The starting design is a nanobody set against a DUF1033 family protein from Macrococcus, with all three CDRs touching a surface of aromatic and acidic residues.

Target: MFQIKIMRADYEGWWLFEDWQEKVVLTKTFETRAEFMAGYQKQLIDLRQQYPNEVIGKYNIHAFYKNCELEFCEECDEDVQIYHSVIPLENGDVLQDGKLCKCIN

Starting binder: QVQLQESGGGLVQAGGSLRLSCAKSGRNVKIHIMGWFRQAPGKEREFVAAINASGGSTNYADSVKGRFTILRDKGMNTAYLQMNSLEPEDTAVYYCAAVDASRSSEGGISFWGQGTQVTVSS

Backbone model:
């Protein structure tokens, strides 16, 4: 079983902080690798249309943001940047090796 | 110019504790993430711990989980690494790392410290 989880957080998804699953706002599930790869590419294309900024980090995880999407952090007494990250999974495990995601543009 | 300065390293007996500090100085930039990495002789630099700007999210390498605690001083731009139950395998040069929020588009570490030696004797 393959999944894509979209997380919304004040950090990029490749950091995989211990609370990252609490930041997930959308999950997509795929039965086959072919369906997953197509769905993953479509997800990235759709986010590129919505967000002007894209960064790629560890595990080939993509994070998207727009400069004006900020949230006030009371503990910081300032605004923090919000990121939308696409986390690929196989059988509940984050895909650690970007080789499985080589279909990414 | 931003500089990170580590302190608190040294020689300690196995089972002992050390607390590392990392102070940011120079230009006042908004730091997104602070963390610690280490490099043992003959090995590649490896991740140890990280904490986000709000202090609500942390992550640890499996080898240090439960023994090490990362902290960040909100008003001081200082990070700490509390290292308990030290083992000889923890012997390494420990590096402070920081990510500049304005340079997050680069996807990596923006600033590195010069490192502090931690030696754990059996």
């Amino acid at each position: 079983m393959f999944q894509i989880k979209i997380m919304r957080a004040d950090y990029e998804g490749w950091w995989l902080f211990e609370d990252w699953q609490e930041k997930v706002v959308l999950t997509k599930t795929f039965e086959t690798r072919a369906e997953f790869m197509a769905g993953y590419q479509k997800q990235l294309i759709d986010l590129r249309q919505q967000y002007p900024n894209e960064v790629i980090g560890k595990y080939n995880i993509h994070a998207f943001y727009k400069n004006c999407e900020l949230e006030f952090c009371e503990e910081c007494d300032e605004d923090v940047q919000i990121y939308h990250s696409v986390i690929p999974l196989e059988n509940g495990d984050v895909l650690q090796d970007g080789k499985l995601c080589k279909c990414i543009n | 110019q931003v500089q990170l300065q580590e302190s608190g390293g040294g020689l300690v007996q196995a089972g002992g504790s050390l607390r590392l500090s990392c102070a940011k100085s120079g230009r006042n930039v908004k730091i997104h993430i602070m963390g610690w990495f280490r490099q043992a002789p003959g090995k590649e630099r490896e991740f140890v711990a990280a904490i986000n700007a709000s202090g609500g999210s942390t992550n640890y390498a499996d080898s240090v989980k439960g023994r090490f605690t990362i902290l960040r001083d909100k008003g001081m731009n200082t990070a700490y690494l509390q290292m308990n139950s030290l083992e000889p395998e923890d012997t390494a040069v420990y590096y402070c790392a920081a990510v500049d929020a304005s340079r997050s588009s680069e996807g990596g570490i923006s600033f590195w410290g010069q490192g502090t030696q931690v030696t754990v004797s059996s």

Numbering runs sequentially along each chain, not by an antibody scheme. Binder I33 and A50 cover target W15 and F17, and binder V99 also meets W15. CDR2 hydrogen-bonds to target D10, E18 and D19, while CDR1 reaches target Y11, E12, E78 and D79. All structures and binding effects here are computed, not measured.

## Variant 1

The changes are K30→Y, A53→P and S104→N. K30 touches target E78 and D79, A53 grazes target C76, and S104 hydrogen-bonds to target Y83. Predicted affinity is about level, so the start remains the baseline. Y30 meets target V80, P53 meets D10, and N104 bonds to E12, apparently an even trade.

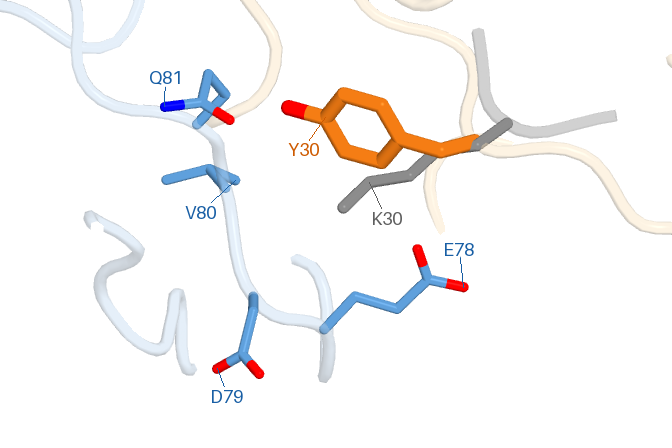
K30→Y near target E78, D79 and V80, with the old side chain gray, the new one orange and target residues blue. Only one of the repeated predictions is pictured each time, with dashes for its possible hydrogen bonds; the description keeps to bonds found in a majority of the models.

## Variant 2

A53→S adds a hydroxyl beside target C76. The model finds binding about as likely as before. S53 only brushes target C76 and V80, probably too lightly to matter.

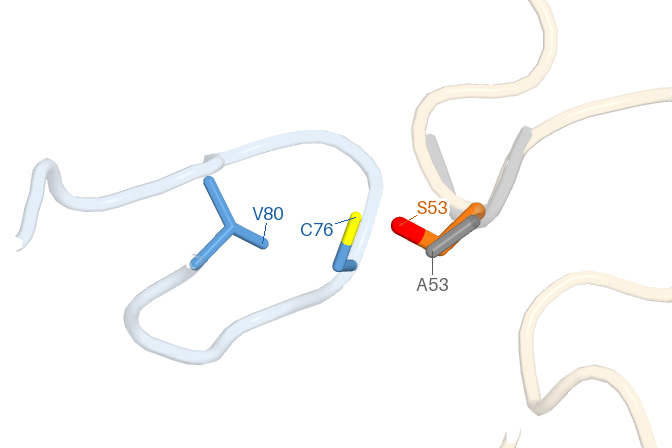
A53→S beside target C76 and V80.

## Variant 3

K30→R, I33→M and N52→R replace residues touching target E78 and D79, W15 and F17, and D10 and F17, respectively. Predicted affinity falls. The arginines form salt bridges to target D77, D10 and D19, but the pose shifts and binder H32 loses target Y11 and E12. The rearrangement may cost more than the bridges return.

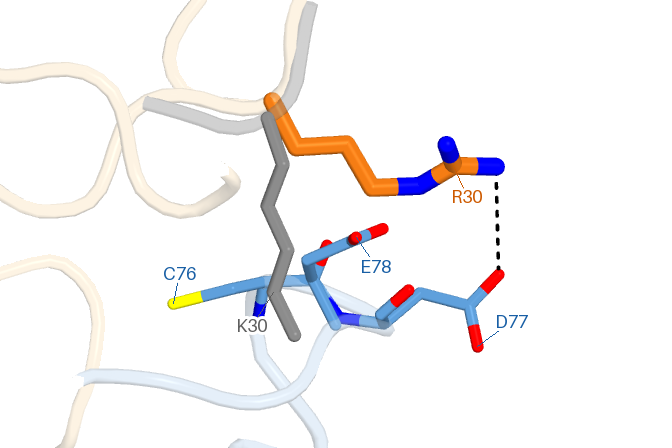
K30→R near target C76, D77 and E78, with the old binder overlaid on the new pose.

## Variant 4

H32→N and S57→Y alter two neighbors of target Y11, which hydrogen-bond to target E12 and D19, respectively. Predicted affinity holds steady. In a shifted pose, N32 bonds to the target D10 backbone and Y57 lies against E18 and D19, perhaps offsetting the lost hydrogen bonds.

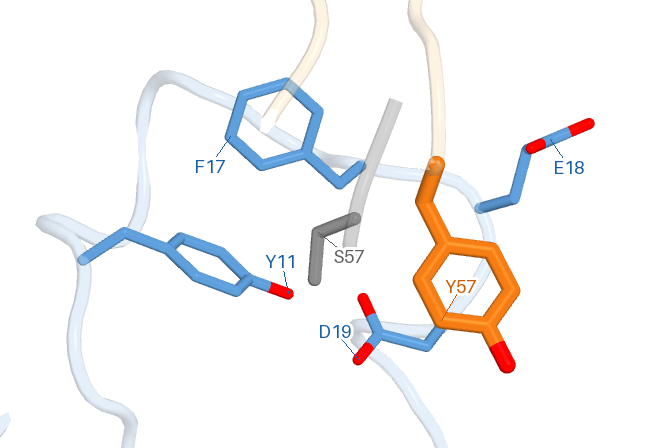
S57→Y among target Y11, F17, E18 and D19.

## Variant 5

K30→D reverses the charge next to target E78 and D79. This is expected neither to help nor to hurt. D30 sits near the like-charged target E78, so the lysine probably contributes little.

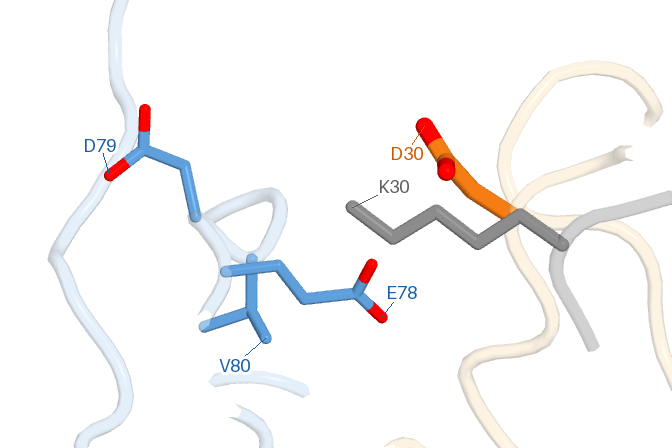
K30→D near target E78, D79 and V80.

## Variant 6

S54→R replaces a CDR2 serine that hydrogen-bonds to target D10. Predicted affinity rises, and this becomes the baseline. R54 forms a salt bridge with D10, lies along target C73 and E75, and bonds to the target F72 backbone. Its length and charge likely let it join two acidic stretches.

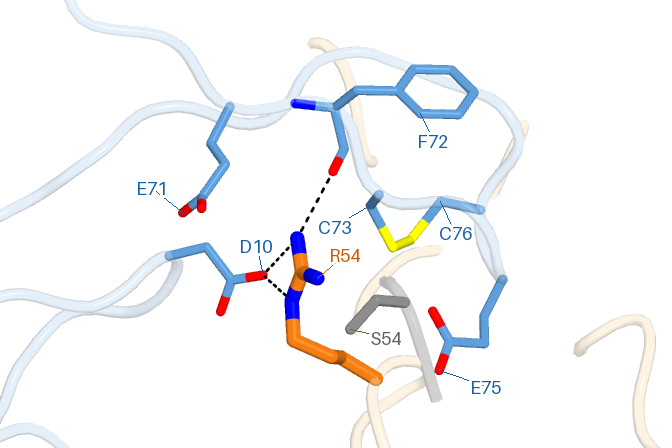
S54→R with target D10, F72, C73 and E75.

## Variant 7

A101→M lengthens a CDR3 residue resting against target E78. Predicted affinity hardly moves. M101 also reaches target C76 and V80, but the added contact brings no evident benefit.

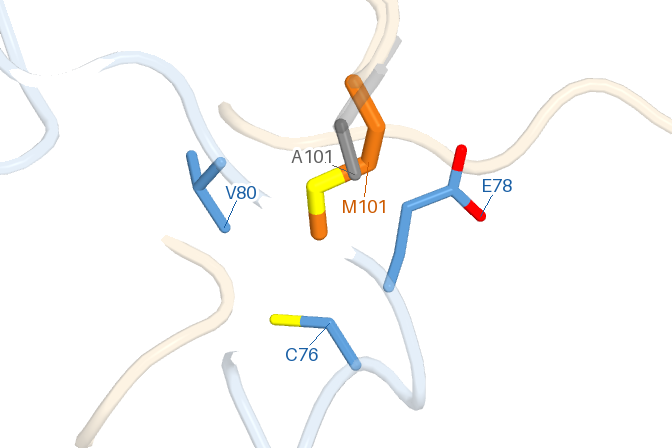
A101→M beside target C76, E78 and V80.

## Variant 8

R54→Y replaces the arginine paired with target D10, and N59→Q lengthens a residue touching target W15, L16 and F17. By the model, this variant is far less likely to bind. Y54 still touches D10 without a salt bridge, and Q59 bonds to the backbone of target L16 instead of W15. Either change could be responsible.

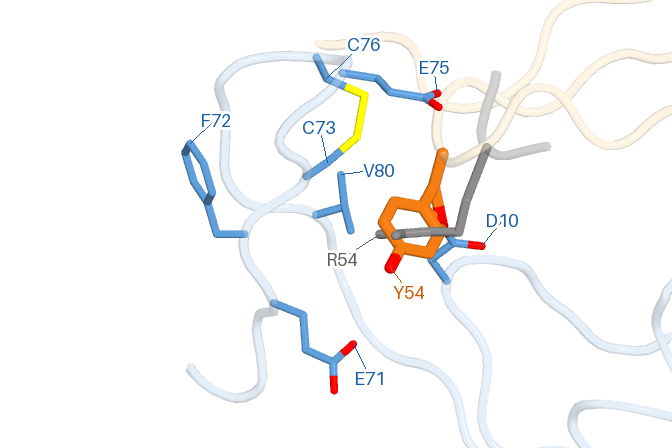
R54→Y with target D10, C73 and V80.

## Variant 9

I33→W enlarges the CDR1 residue covering target W15 and F17. Predicted affinity falls sharply. W33 touches the same partners, so the contacts alone do not explain the loss; the bulky ring may fit poorly.

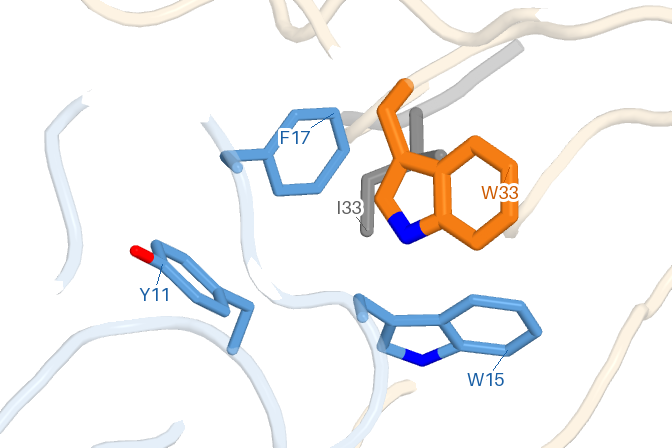
I33→W against target Y11, W15 and F17.

## Variant 10

N52→I and G56→S both lie in CDR2. In the baseline, N52 touches target F17 and G56 has no stable partner. Predicted affinity is higher, and both changes join R54 in the baseline. I52 contacts target Y11 and F17, while S56 stays unengaged. Nonpolar contact with those rings is a plausible cause, though neither change is tested alone.

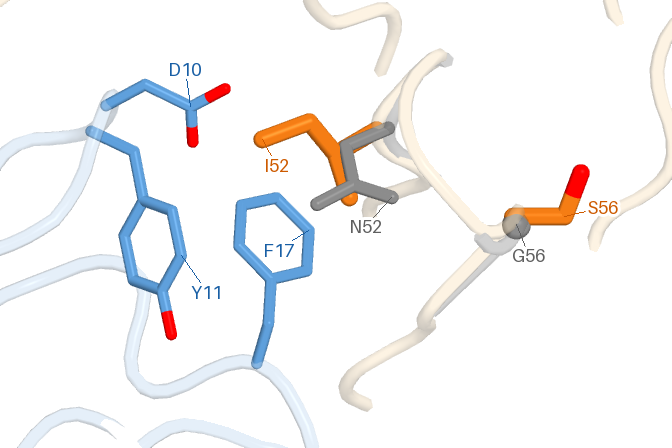
N52→I and G56→S near target D10, Y11 and F17.

## Variant 11

R54→I replaces the partner of target D10, and A101→L enlarges a neighbor of target C76 and E78. Together they are expected to hurt. I54 stays against D10 and L101 adds target V80. Since methionine at binder position 101 is tolerated, the swap at 54 is the likelier cause.

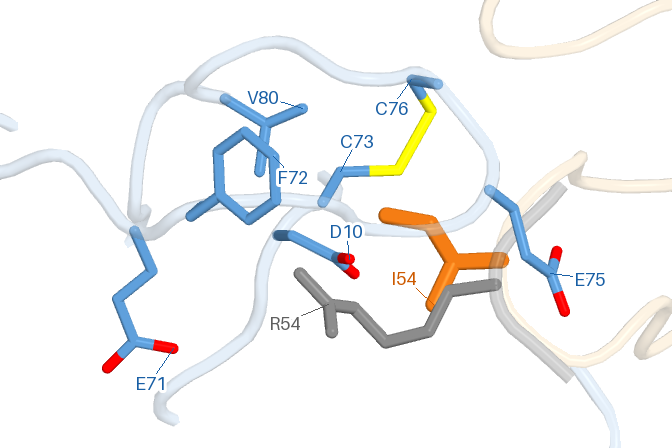
R54→I with target D10, C73, E75 and C76.

## Variant 12

This variant combines A53→S, R54→S and S104→R. A53 skims target E75 and C76, R54 pairs with target D10, and S104 now lacks a lasting contact. Predicted affinity is similar, and the baseline stays. S54 hydrogen-bonds to D10 and R104 grazes target Q81. Either serine suffices in this setting or the other changes compensate.

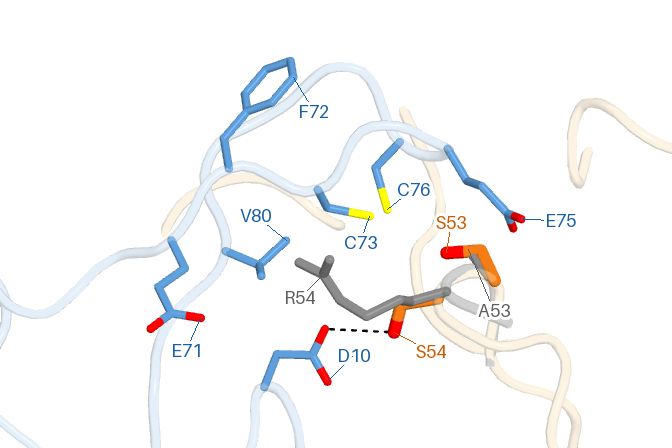
R54→S and A53→S near target D10, C73, E75 and C76.

## Variant 13

T58→V alters a CDR2 residue bonded to target E18 through both backbone and side chain. The predicted effect on binding is neutral. V58 keeps the backbone bond, suggesting that the hydroxyl is dispensable.

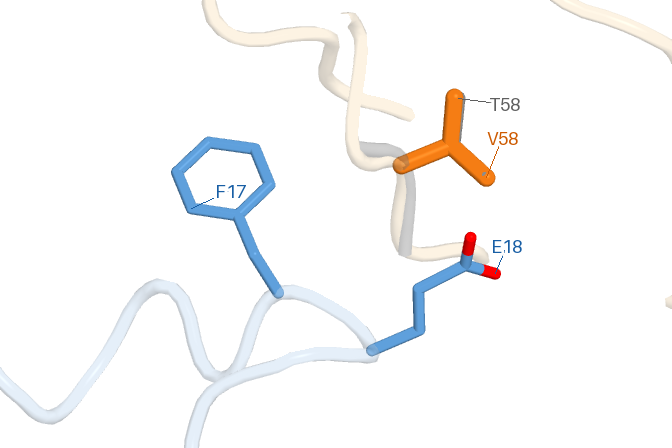
T58→V beside target F17 and E18.

## Variant 14

I51→V trims a CDR2 residue at the fringe of target F17. Predicted affinity is essentially unchanged. V51 is just as peripheral, which probably explains the tolerance.

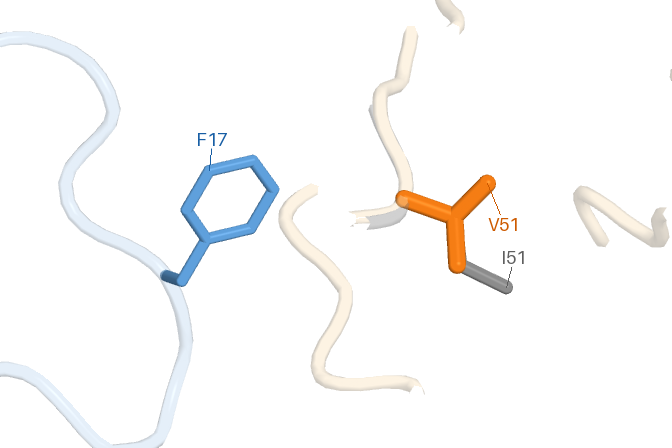
I51→V near target F17.

## Variant 15

I33→Y puts a phenol where isoleucine meets target W15 and F17. The variant is much less likely to bind, by the model. No reliable pose emerges, so its contacts are unknown. Together with the tryptophan result, this suggests that aromatic bulk does not fit here.

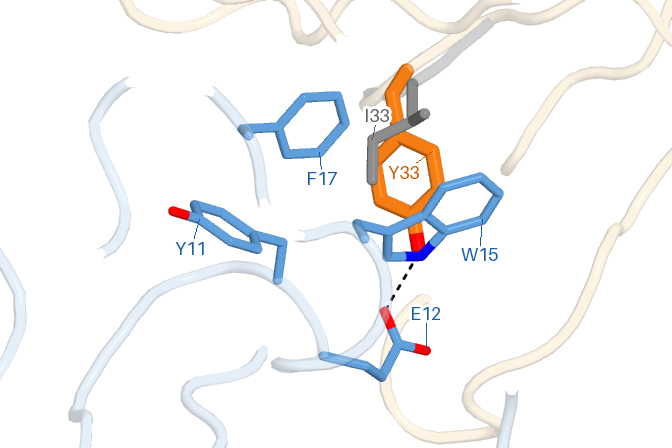
I33→Y with target Y11, E12, W15 and F17.

## Variant 16

The changes are R54→K, S102→H and I109→M. R54 pairs with target D10, S102 skims target E78 and D79, and I109 touches target W15. Predicted affinity is lower. K54 turns to target E71, leaving D10 and F72, while H102 bonds to E78 and M109 keeps W15. Positive charge alone may not replace arginine, though the other changes could share the blame.

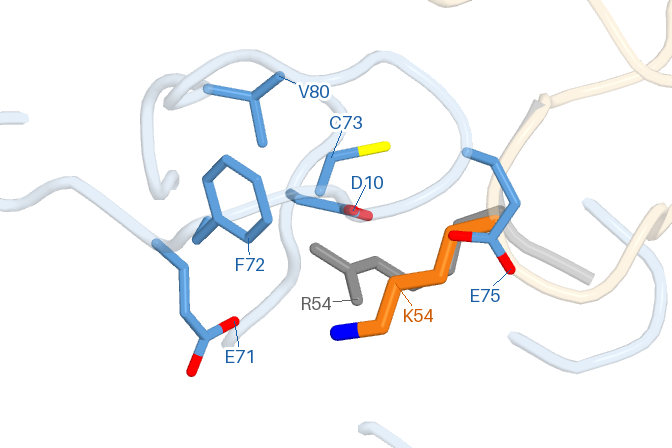
R54→K with target D10, E71, F72 and E75.

## Variant 17

V99→D puts an acid in CDR3 where valine touches target W15. Predicted affinity falls steeply. D99 loses that contact and sits near target E12, probably exchanging nonpolar packing for charge repulsion.

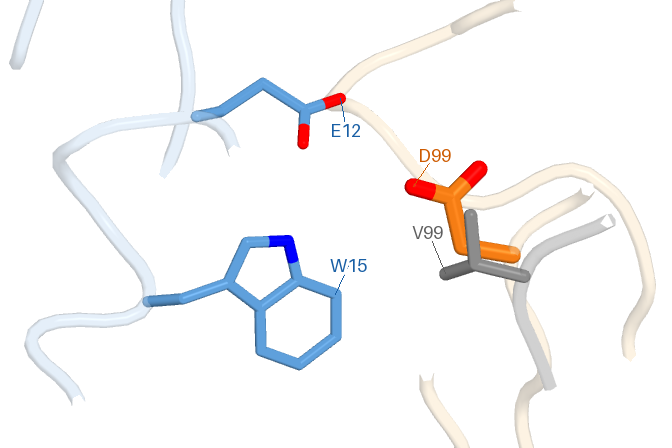
V99→D near target E12 and W15.

## Variant 18

K30→P, S104→R and S105→G come together. K30 now only brushes target C76 through E78, and neither CDR3 serine has a stable partner. Predicted affinity rises, and all three enter the baseline. P30 rests on target E78. R104 forms a salt bridge with E78, touches target L70 and bonds to the target D79 backbone. The G105 backbone bonds to target Y65, and binder R103 pairs with target E12. R104 makes little contact in variant 12, so glycine or proline may help position it here.

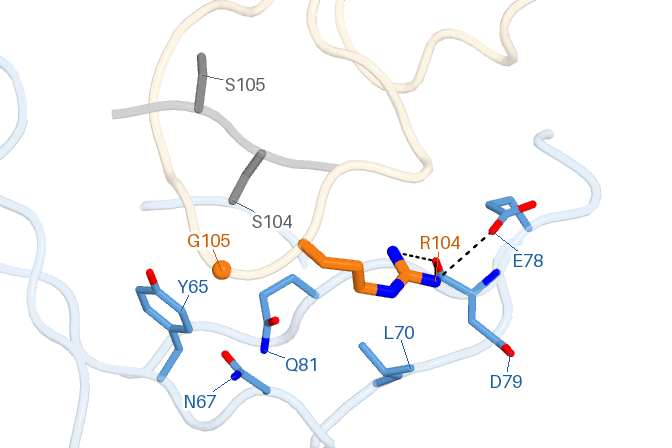
S104→R and S105→G near target Y65, L70, E78 and D79, with the old binder overlaid on the new pose.

## What the target wants

The best design is variant 18, whose predicted affinity is far higher than the start's, with a confidently modelled interface. It carries K30→P, N52→I, S54→R, G56→S, S104→R and S105→G.

Final binder: QVQLQESGGGLVQAGGSLRLSCAKSGRNVPIHIMGWFRQAPGKEREFVAAIIARGSSTNYADSVKGRFTILRDKGMNTAYLQMNSLEPEDTAVYYCAAVDASRRGEGGISFWGQGTQVTVSS

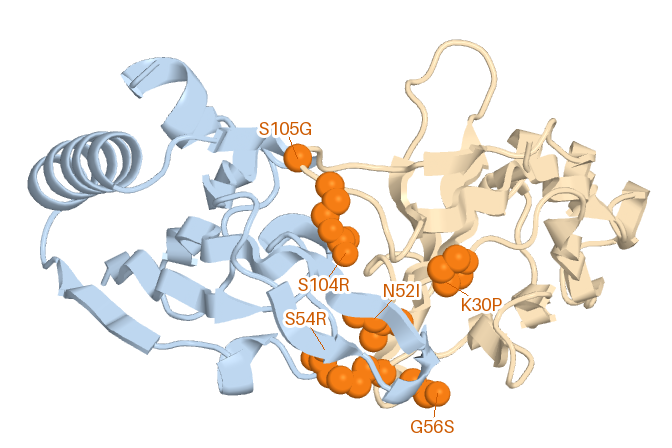
The final complex, with the target pale blue, the binder pale orange and side chains that differ from the start as orange spheres.

The predictions favor modest aliphatic side chains over target Y11, W15 and F17, supplied by binder I33, A50, I52, V99 and I109. Beside this patch, binder positions 57 to 59 hydrogen-bond to the target backbone. Around it, they favor arginines that reach particular acids: R54 for target D10, although serine serves in one combination, and R104 for target E78, in the company of P30 and G105.

Binder positions 30, 51, 53, 58 and 101 tolerate the single changes tried. The predictions argue against aromatic bulk at 33 and an acid at 99. Less certainly, they disfavor tyrosine, isoleucine or lysine at 54, and extra salt bridges that come with a displaced pose.